# Side-chain replacements in a nanobody against a bacterial ACT domain protein

The target was a bacterial ACT domain-containing protein. The modelled site spanned several strands and their neighbouring loops and helices.

Target sequence: MDFTIQRQLSIAIENKPGRLAAIGRLMAGCGVNIKDICVVDNVEQGMIRLITSDPAACKAQLASEGHVALEADVIVLILKDRPGQLEAVGSALNQAGINIDYAYGSEDAREEELRLIIKVSNLKKAAEVLSSLEA

Starting nanobody: QVQLQESGGGLVQPGGSLRLSCAASGFTFSSQHMYWVRQAPEKGLEWVSTILPDGDSKYYKDSVKGRFTVSRDNAKNTLYLQMNSLKPEDAAQYYCAANFEYYYDDSRYRGQGTQVTVSS

The predicted pose of the binder on its target:
Amino acid sequence: MDFTIQRQLSIAIENKPGRLAAIGRLMAGCGVNIKDICVVDNVEQGMIRLITSDPAACKAQLASEGHVALEADVIVLILKDRPGQLEAVGSALNQAGINIDYAYGSEDAREEELRLIIKVSNLKKAAEVLSSLEA
Amino acid sequence: QVQLQESGGGLVQPGGSLRLSCAASGFTFSSQHMYWVRQAPEKGLEWVSTILPDGDSKYYKDSVKGRFTVSRDNAKNTLYLQMNSLKPEDAAQYYCAANFEYYYDDSRYRGQGTQVTVSS
Repeated sequence: MDFTIQRQLSIAIENKPGRLAAIGRLMAGCGVNIKDICVVDNVEQGMIRLITSDPAACKAQLASEGHVALEADVIVLILKDRPGQLEAVGSALNQAGINIDYAYGSEDAREEELRLIIKVSNLKKAAEVLSSLEA
Repeated sequence: QVQLQESGGGLVQPGGSLRLSCAASGFTFSSQHMYWVRQAPEKGLEWVSTILPDGDSKYYKDSVKGRFTVSRDNAKNTLYLQMNSLKPEDAAQYYCAANFEYYYDDSRYRGQGTQVTVSS
């Protein structure tokens, strides 16, 4: 199964209007595209998870504006829109003893594909499992 | 401006070896995930290998595992792919890419490619 490994940035935010727009302007200012965004909300504090076309440049720009971004490596899978693919991925990782800490995704209806981003407990082992898994 | 220049392709017999290089400039090479991808005639881009900034975390498509080795020299801003035991199905245009993603192809971070031909 084909996958990529992307450097994700996570930024703490206040759950208030305008903070997301300010981060969006910073990303535009460093000339990068936001590929994926996930907002994780806690009652008083939120987190934005970002995948961009240039995570090093984005992290540096965020730091220059006072935002500390945490880095994590995540697996990005392209799954065909057919029954059982998500189950096959989940079962293979489970059999290998790999936890999925979180996942998020989007669908591309034009390609009938699901883009799945997962954070796993053991990146190297997960990559080995997925590389041998039938698409 | 981002520049990626692949080299080292050529004609090789089945079972032969080639070493590809990719010279990078215009971005912080040492902090980027680097990728080898390939394109056979009338096919889409196919991921081959990934190497993380530490130079030790390496990942391969199953069909090339054990035959191909990716490496990087962060001091020289250079990415490498050692290809051994080459097969006819490995024949393709090979590209190096920064932060490659199958769904979000950004040609600004991909080179022009180098051709690998495997024939008797």

Residues are numbered sequentially along each chain, not by an antibody scheme. All structures and outcomes were computed, and none was tested experimentally. Each variant was made from the running best, initially the starting nanobody, and compared with it.

## S to V at position 31

Replacing S with V at position 31 in CDR1 sharply reduced predicted binding. The serine had only grazed target A56, yet the variant could not be placed reliably. So slight a contact did not explain the loss.

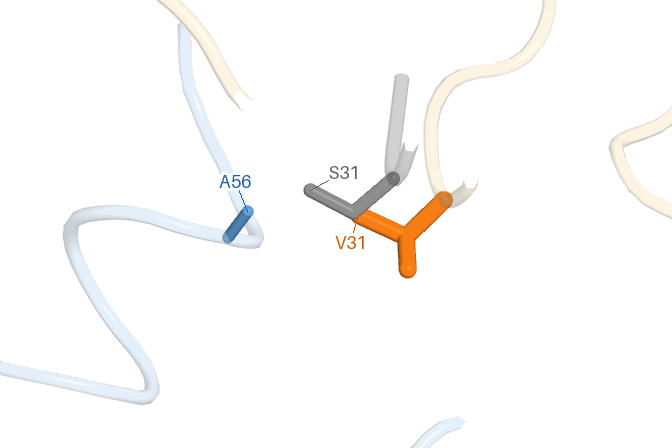
S to V at position 31, with the old side chain gray, the new one orange and target A56 blue. These views use one predicted model apiece and draw its polar contacts as dashes; a bond that most other predictions lack is treated as absent in the text.

## Y to N at position 102

The variant with Y to N at position 102 in CDR3 ranked far worse. The tyrosine had lightly touched target T4 and I78, which offered little explanation for why the nanobody's placement became uncertain.

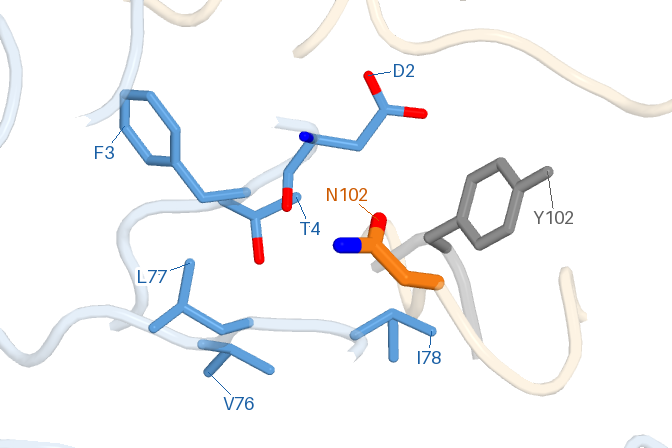
Y to N at position 102, near target D2, T4 and I78.

## E to Q at position 101

With E to Q at position 101 in CDR3, the nanobody scored far below the running best. The glutamate had formed salt bridges with target K35 and R115, whereas glutamine gave no dependable binding geometry. Because the two side chains are similar in size, losing the negative charge was the likely cause.

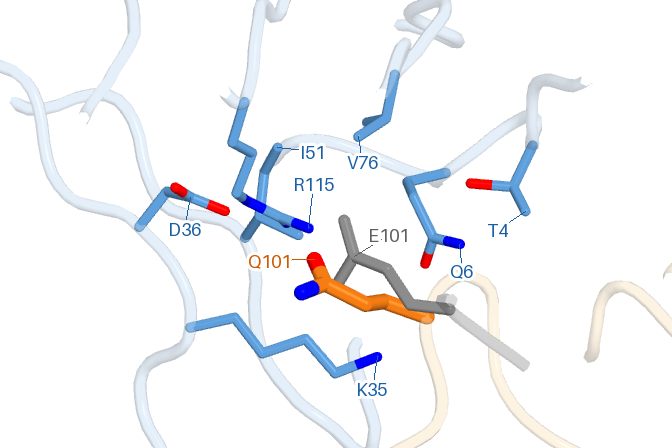
E to Q at position 101, laid onto the earlier pose, with target K35, D36 and R115.

## P to D at position 53

The replacement of P with D at position 53 in CDR2 greatly improved predicted binding. Proline had scarcely reached target R7, but aspartate formed a salt bridge with it, a plausible source of the gain. Binder Y102 also gained a hydrogen bond to target D2. This variant became the running best.

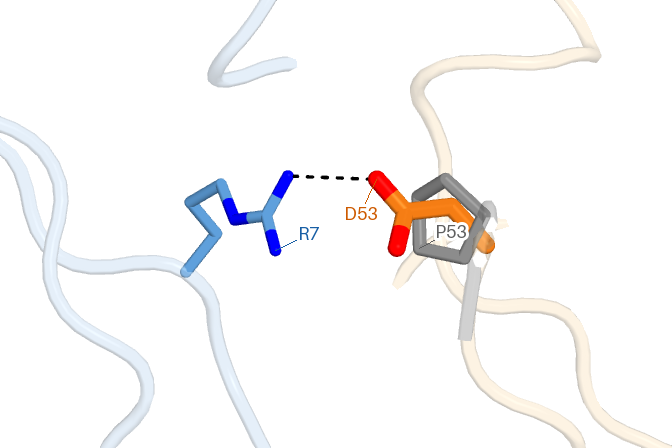
P to D at position 53, beside target R7.

## H to R at position 33, Y to H at 35, Y to Q at 103

Combining H to R at position 33, Y to H at 35 and Y to Q at 103 ranked far worse. Binder H33 had hydrogen-bonded to target D73, binder Y35 to the backbone of target I5, and binder Y103 to target E113. No reliable complex emerged, and the loss could not be assigned to one replacement.

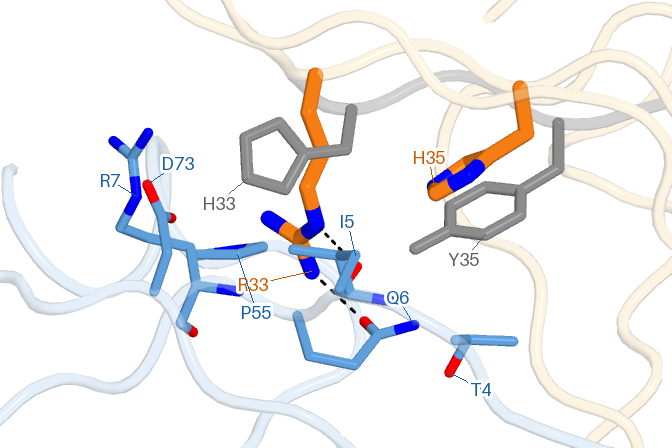
H to R at position 33 and Y to H at 35, with target I5, R7 and D73.

## E to D at position 101

The variant with E to D at position 101 outperformed the running best in silico and was carried forward. Aspartate kept the salt bridges to target K35 and R115. It packed less extensively than glutamate but no longer lay close to target D36, so the shorter side chain may have eased repulsion between like charges.

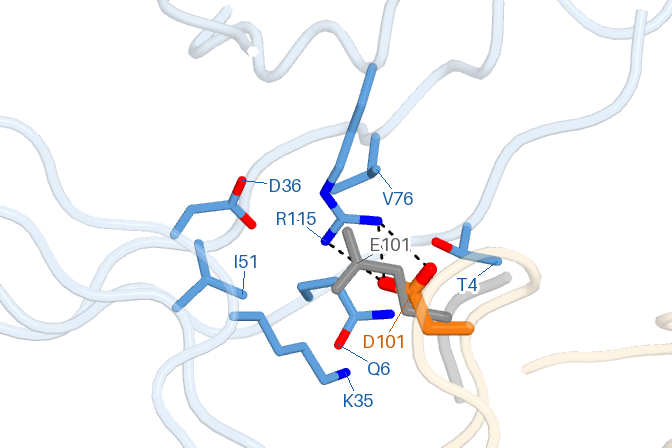
E to D at position 101, with target K35, D36 and R115.

## F to P at position 100

Changing F to P at position 100 in CDR3 greatly reduced predicted binding. Proline still rested against target T4, but the backbone hydrogen bond to target Q6 disappeared. Proline lacks an amide hydrogen and restricts the backbone, so it may have disturbed a loop shape that phenylalanine supported.

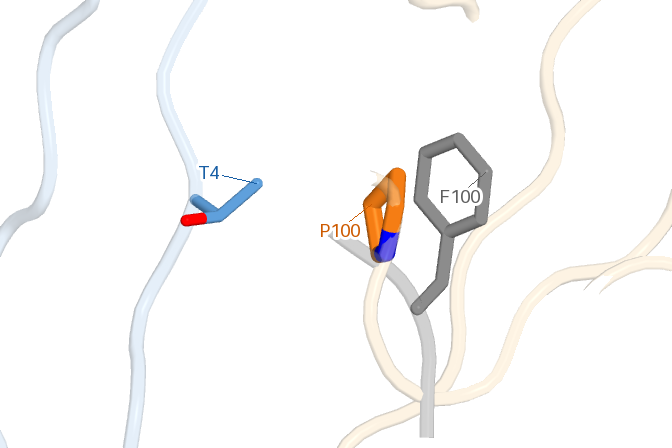
F to P at position 100, beside target T4.

## F to L at position 100

The replacement of F with L at position 100 ranked far worse. Leucine kept the backbone bond to target Q6 but lost the packing against target T4, the reverse of proline. Neither contact alone appeared sufficient, suggesting a role for the aromatic ring itself.

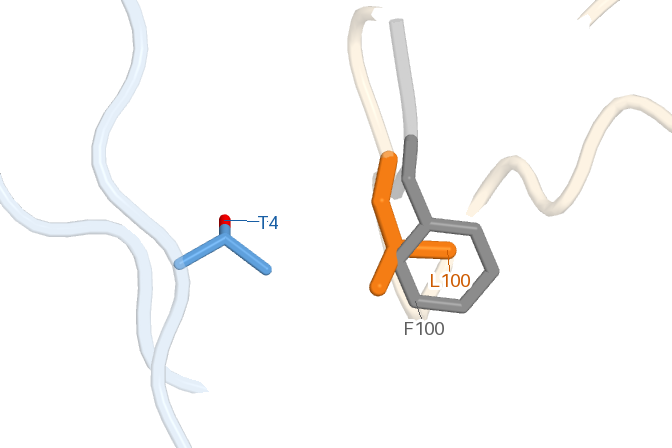
F to L at position 100, beside target T4.

## Q to N at position 32, N to D at 99, Y to Q at 103

Together, Q to N at position 32, N to D at 99 and Y to Q at 103 scored above the running best, and all three were carried forward. Binder D99 turned a hydrogen bond with target K35 into a salt bridge. Binder Q103 still lay against target I78 and R115 and added a hydrogen bond to the latter. These gains may have outweighed the hydrogen bonds lost between binder position 32 and target D54, and between binder F100 and target Q6. No replacement's share was isolated.

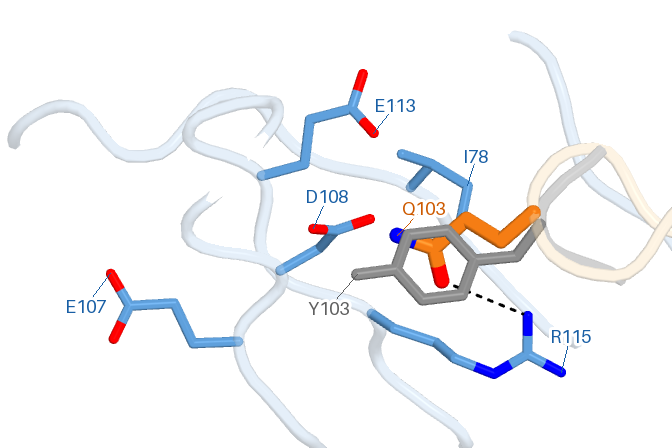
Y to Q at position 103, with target I78, D108 and R115.

## S to D at position 31, D to N at 99, Y to S at 102

The variant with S to D at position 31, D to N at 99 and Y to S at 102 underperformed in silico. Binder position 31 stayed peripheral, N99 traded the salt bridge with target K35 for a hydrogen bond, and binder S102 lost the tyrosine's packing against target D2. The missing charge pair was a plausible but unproven cause.

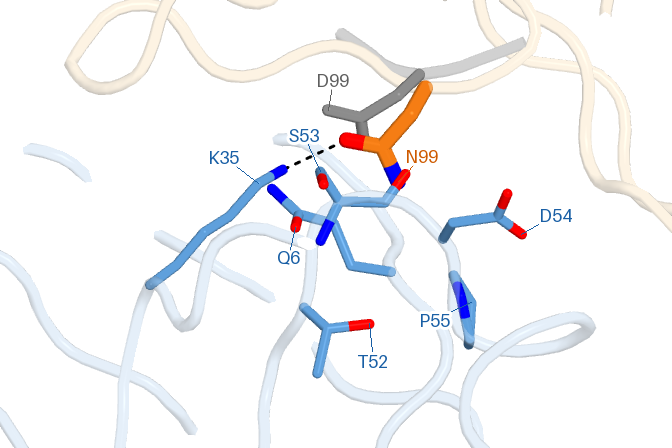
D to N at position 99, with target K35 and S53.

## Y to T at position 104

Replacing Y with T at position 104 in CDR3 ranked far worse. The tyrosine had packed against target K35 and R115 and hydrogen-bonded to the backbone of K35. Threonine made no lasting contact, probably because it was too short to reach.

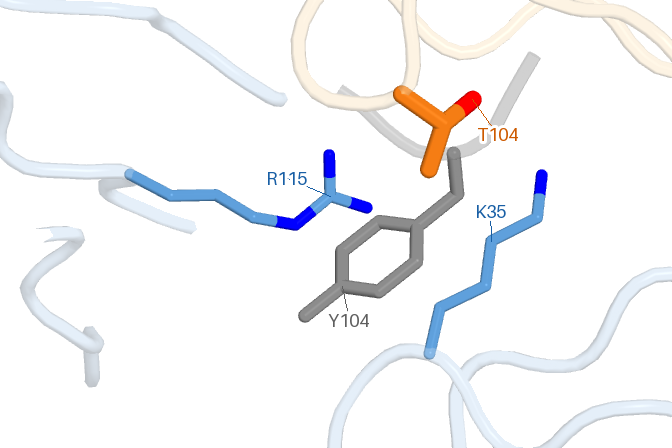
Y to T at position 104, with target K35 and R115.

## K to T at position 58, Y to S at 102, S to E at 107

With K to T at position 58, Y to S at 102 and S to E at 107, predicted binding was essentially unchanged, and the running best was retained. Binder T58 gained a backbone hydrogen bond to target K124, binder position 102 stopped packing against target D2, and position 107 still made no persistent contact. Tyrosine at 102 thus seemed dispensable here, although gains and losses may have cancelled.

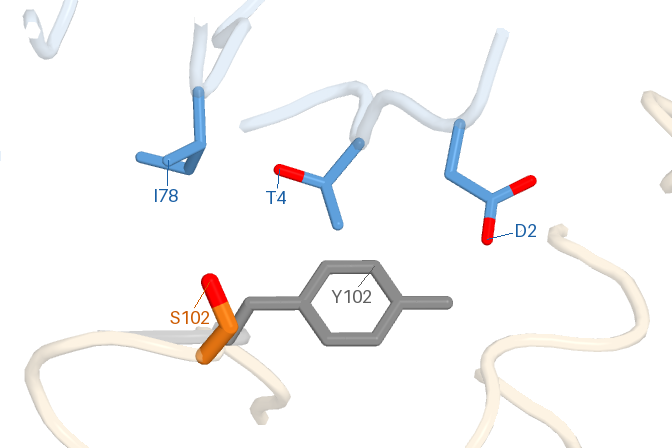
Y to S at position 102, with target D2, T4 and I78.

## S to F at position 31, Y to E at 59, D to N at 99

The combination of S to F at position 31, Y to E at 59 and D to N at 99 scored far below the running best. Binder Y59 had covered target I5, L123, K124 and A127, a largely nonpolar patch probably ill suited to glutamate. The nanobody shifted, bringing its E59 against target K59 and its F31 against target K124. The salt bridges from binder positions 99 and 61 were lost, but the replacements' effects could not be separated.

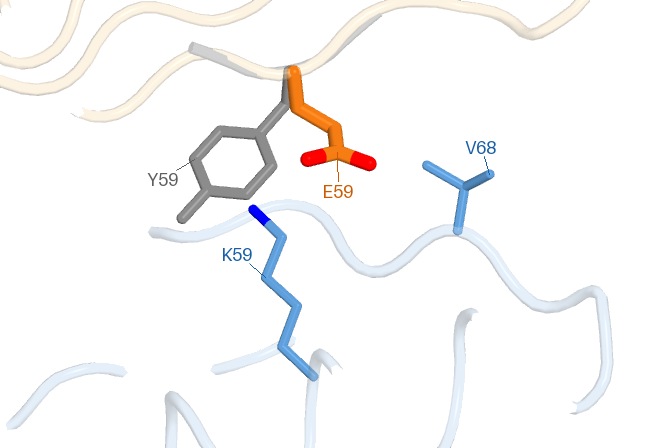
Y to E at position 59, with the old binder laid onto the new pose, near target K59 and V68.

## D to Y at position 101

Changing D to Y at position 101 strongly reduced predicted binding. Tyrosine lay against target D2 and I78, giving up the salt bridges to target K35 and R115 and a hydrogen bond to target Q6. As with glutamine, the result pointed to a need for negative charge.

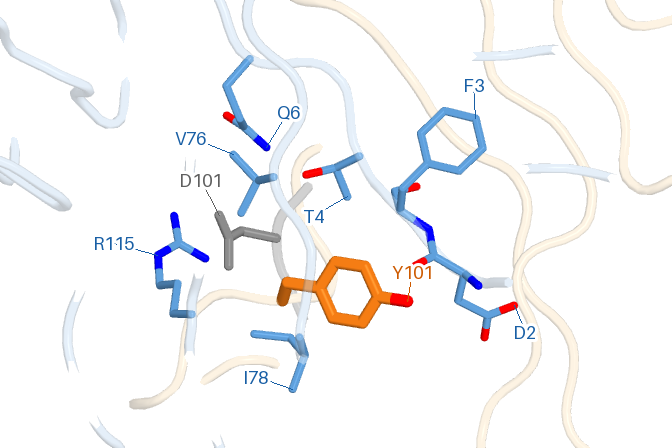
D to Y at position 101, with target D2, Q6, I78 and R115.

## D to N at position 99, F to P at 100, Y to R at 104

The variant carrying D to N at position 99, F to P at 100 and Y to R at 104 ranked far worse. Binder N99 and P100 hydrogen-bonded to target K35, but the salt bridge from position 99 was gone. Binder R104 kept none of the tyrosine's contacts, perhaps repelled by target K35 and R115. Any of the three could have contributed.

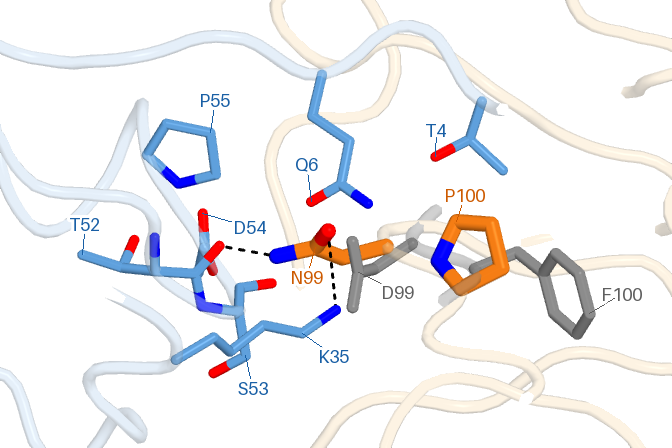
D to N at position 99 and F to P at 100, with target T4, K35 and S53.

## N to K at position 32, D to L at 99, Y to R at 109

With N to K at position 32, D to L at 99 and Y to R at 109, the nanobody underperformed by a wide margin in silico. Binder K32 only brushed target A56, and binder L99 stayed against target S53 without the salt bridge to K35. Binder position 109 exchanged packing against target S53 for a salt bridge with target D54, which apparently did not compensate.

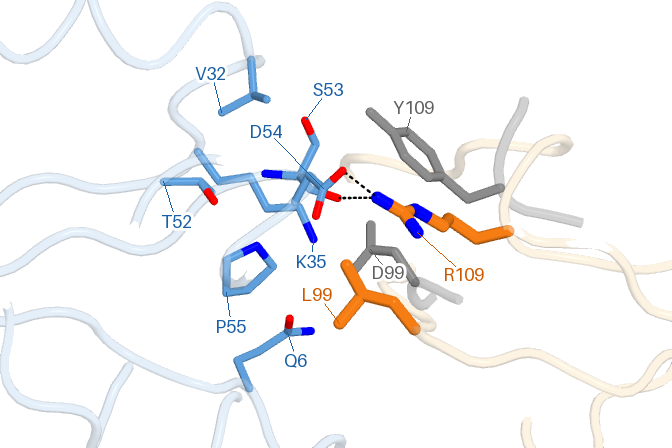
D to L at position 99 and Y to R at 109, with target K35, S53 and D54.

## The resulting design and its interface

The overall best carried Q to N at position 32, P to D at 53, N to D at 99, E to D at 101 and Y to Q at 103. It ranked far better than the start, with a confidently predicted interface.

Final nanobody: QVQLQESGGGLVQPGGSLRLSCAASGFTFSSNHMYWVRQAPEKGLEWVSTILDDGDSKYYKDSVKGRFTVSRDNAKNTLYLQMNSLKPEDAAQYYCAADFDYQYDDSRYRGQGTQVTVSS

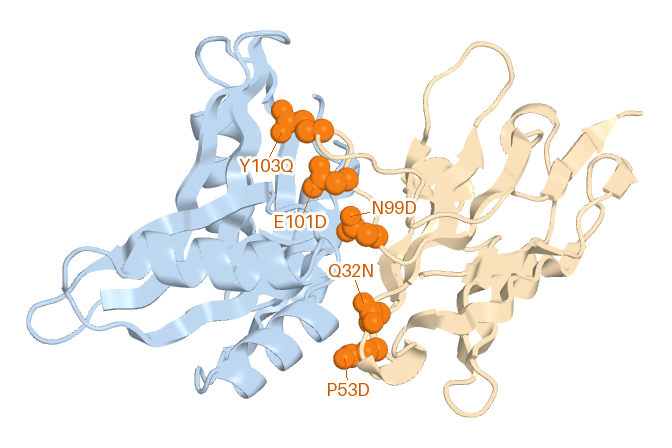
The final complex, with the target pale blue, the binder pale orange and side chains that differ from the start as orange spheres.

The predictions favored short acidic side chains facing the target's basic residues: binder D53 opposite target R7, and binder D101 opposite target K35 and R115. Binder D99 and Q103 also engaged that basic pair, although their support came only from combined replacements.

They also favored aromatic residues at binder positions 100 and 104. The nanobody's H33 and Y35 supplied hydrogen bonds, its W47 and Y59 provided packing, and its K61 paired with target D2, though none was varied alone. The clearest changes to avoid were removing the charge at 101, shrinking the side chain at 100 or 104 and, for reasons the contacts left open, placing valine at 31 or asparagine at 102.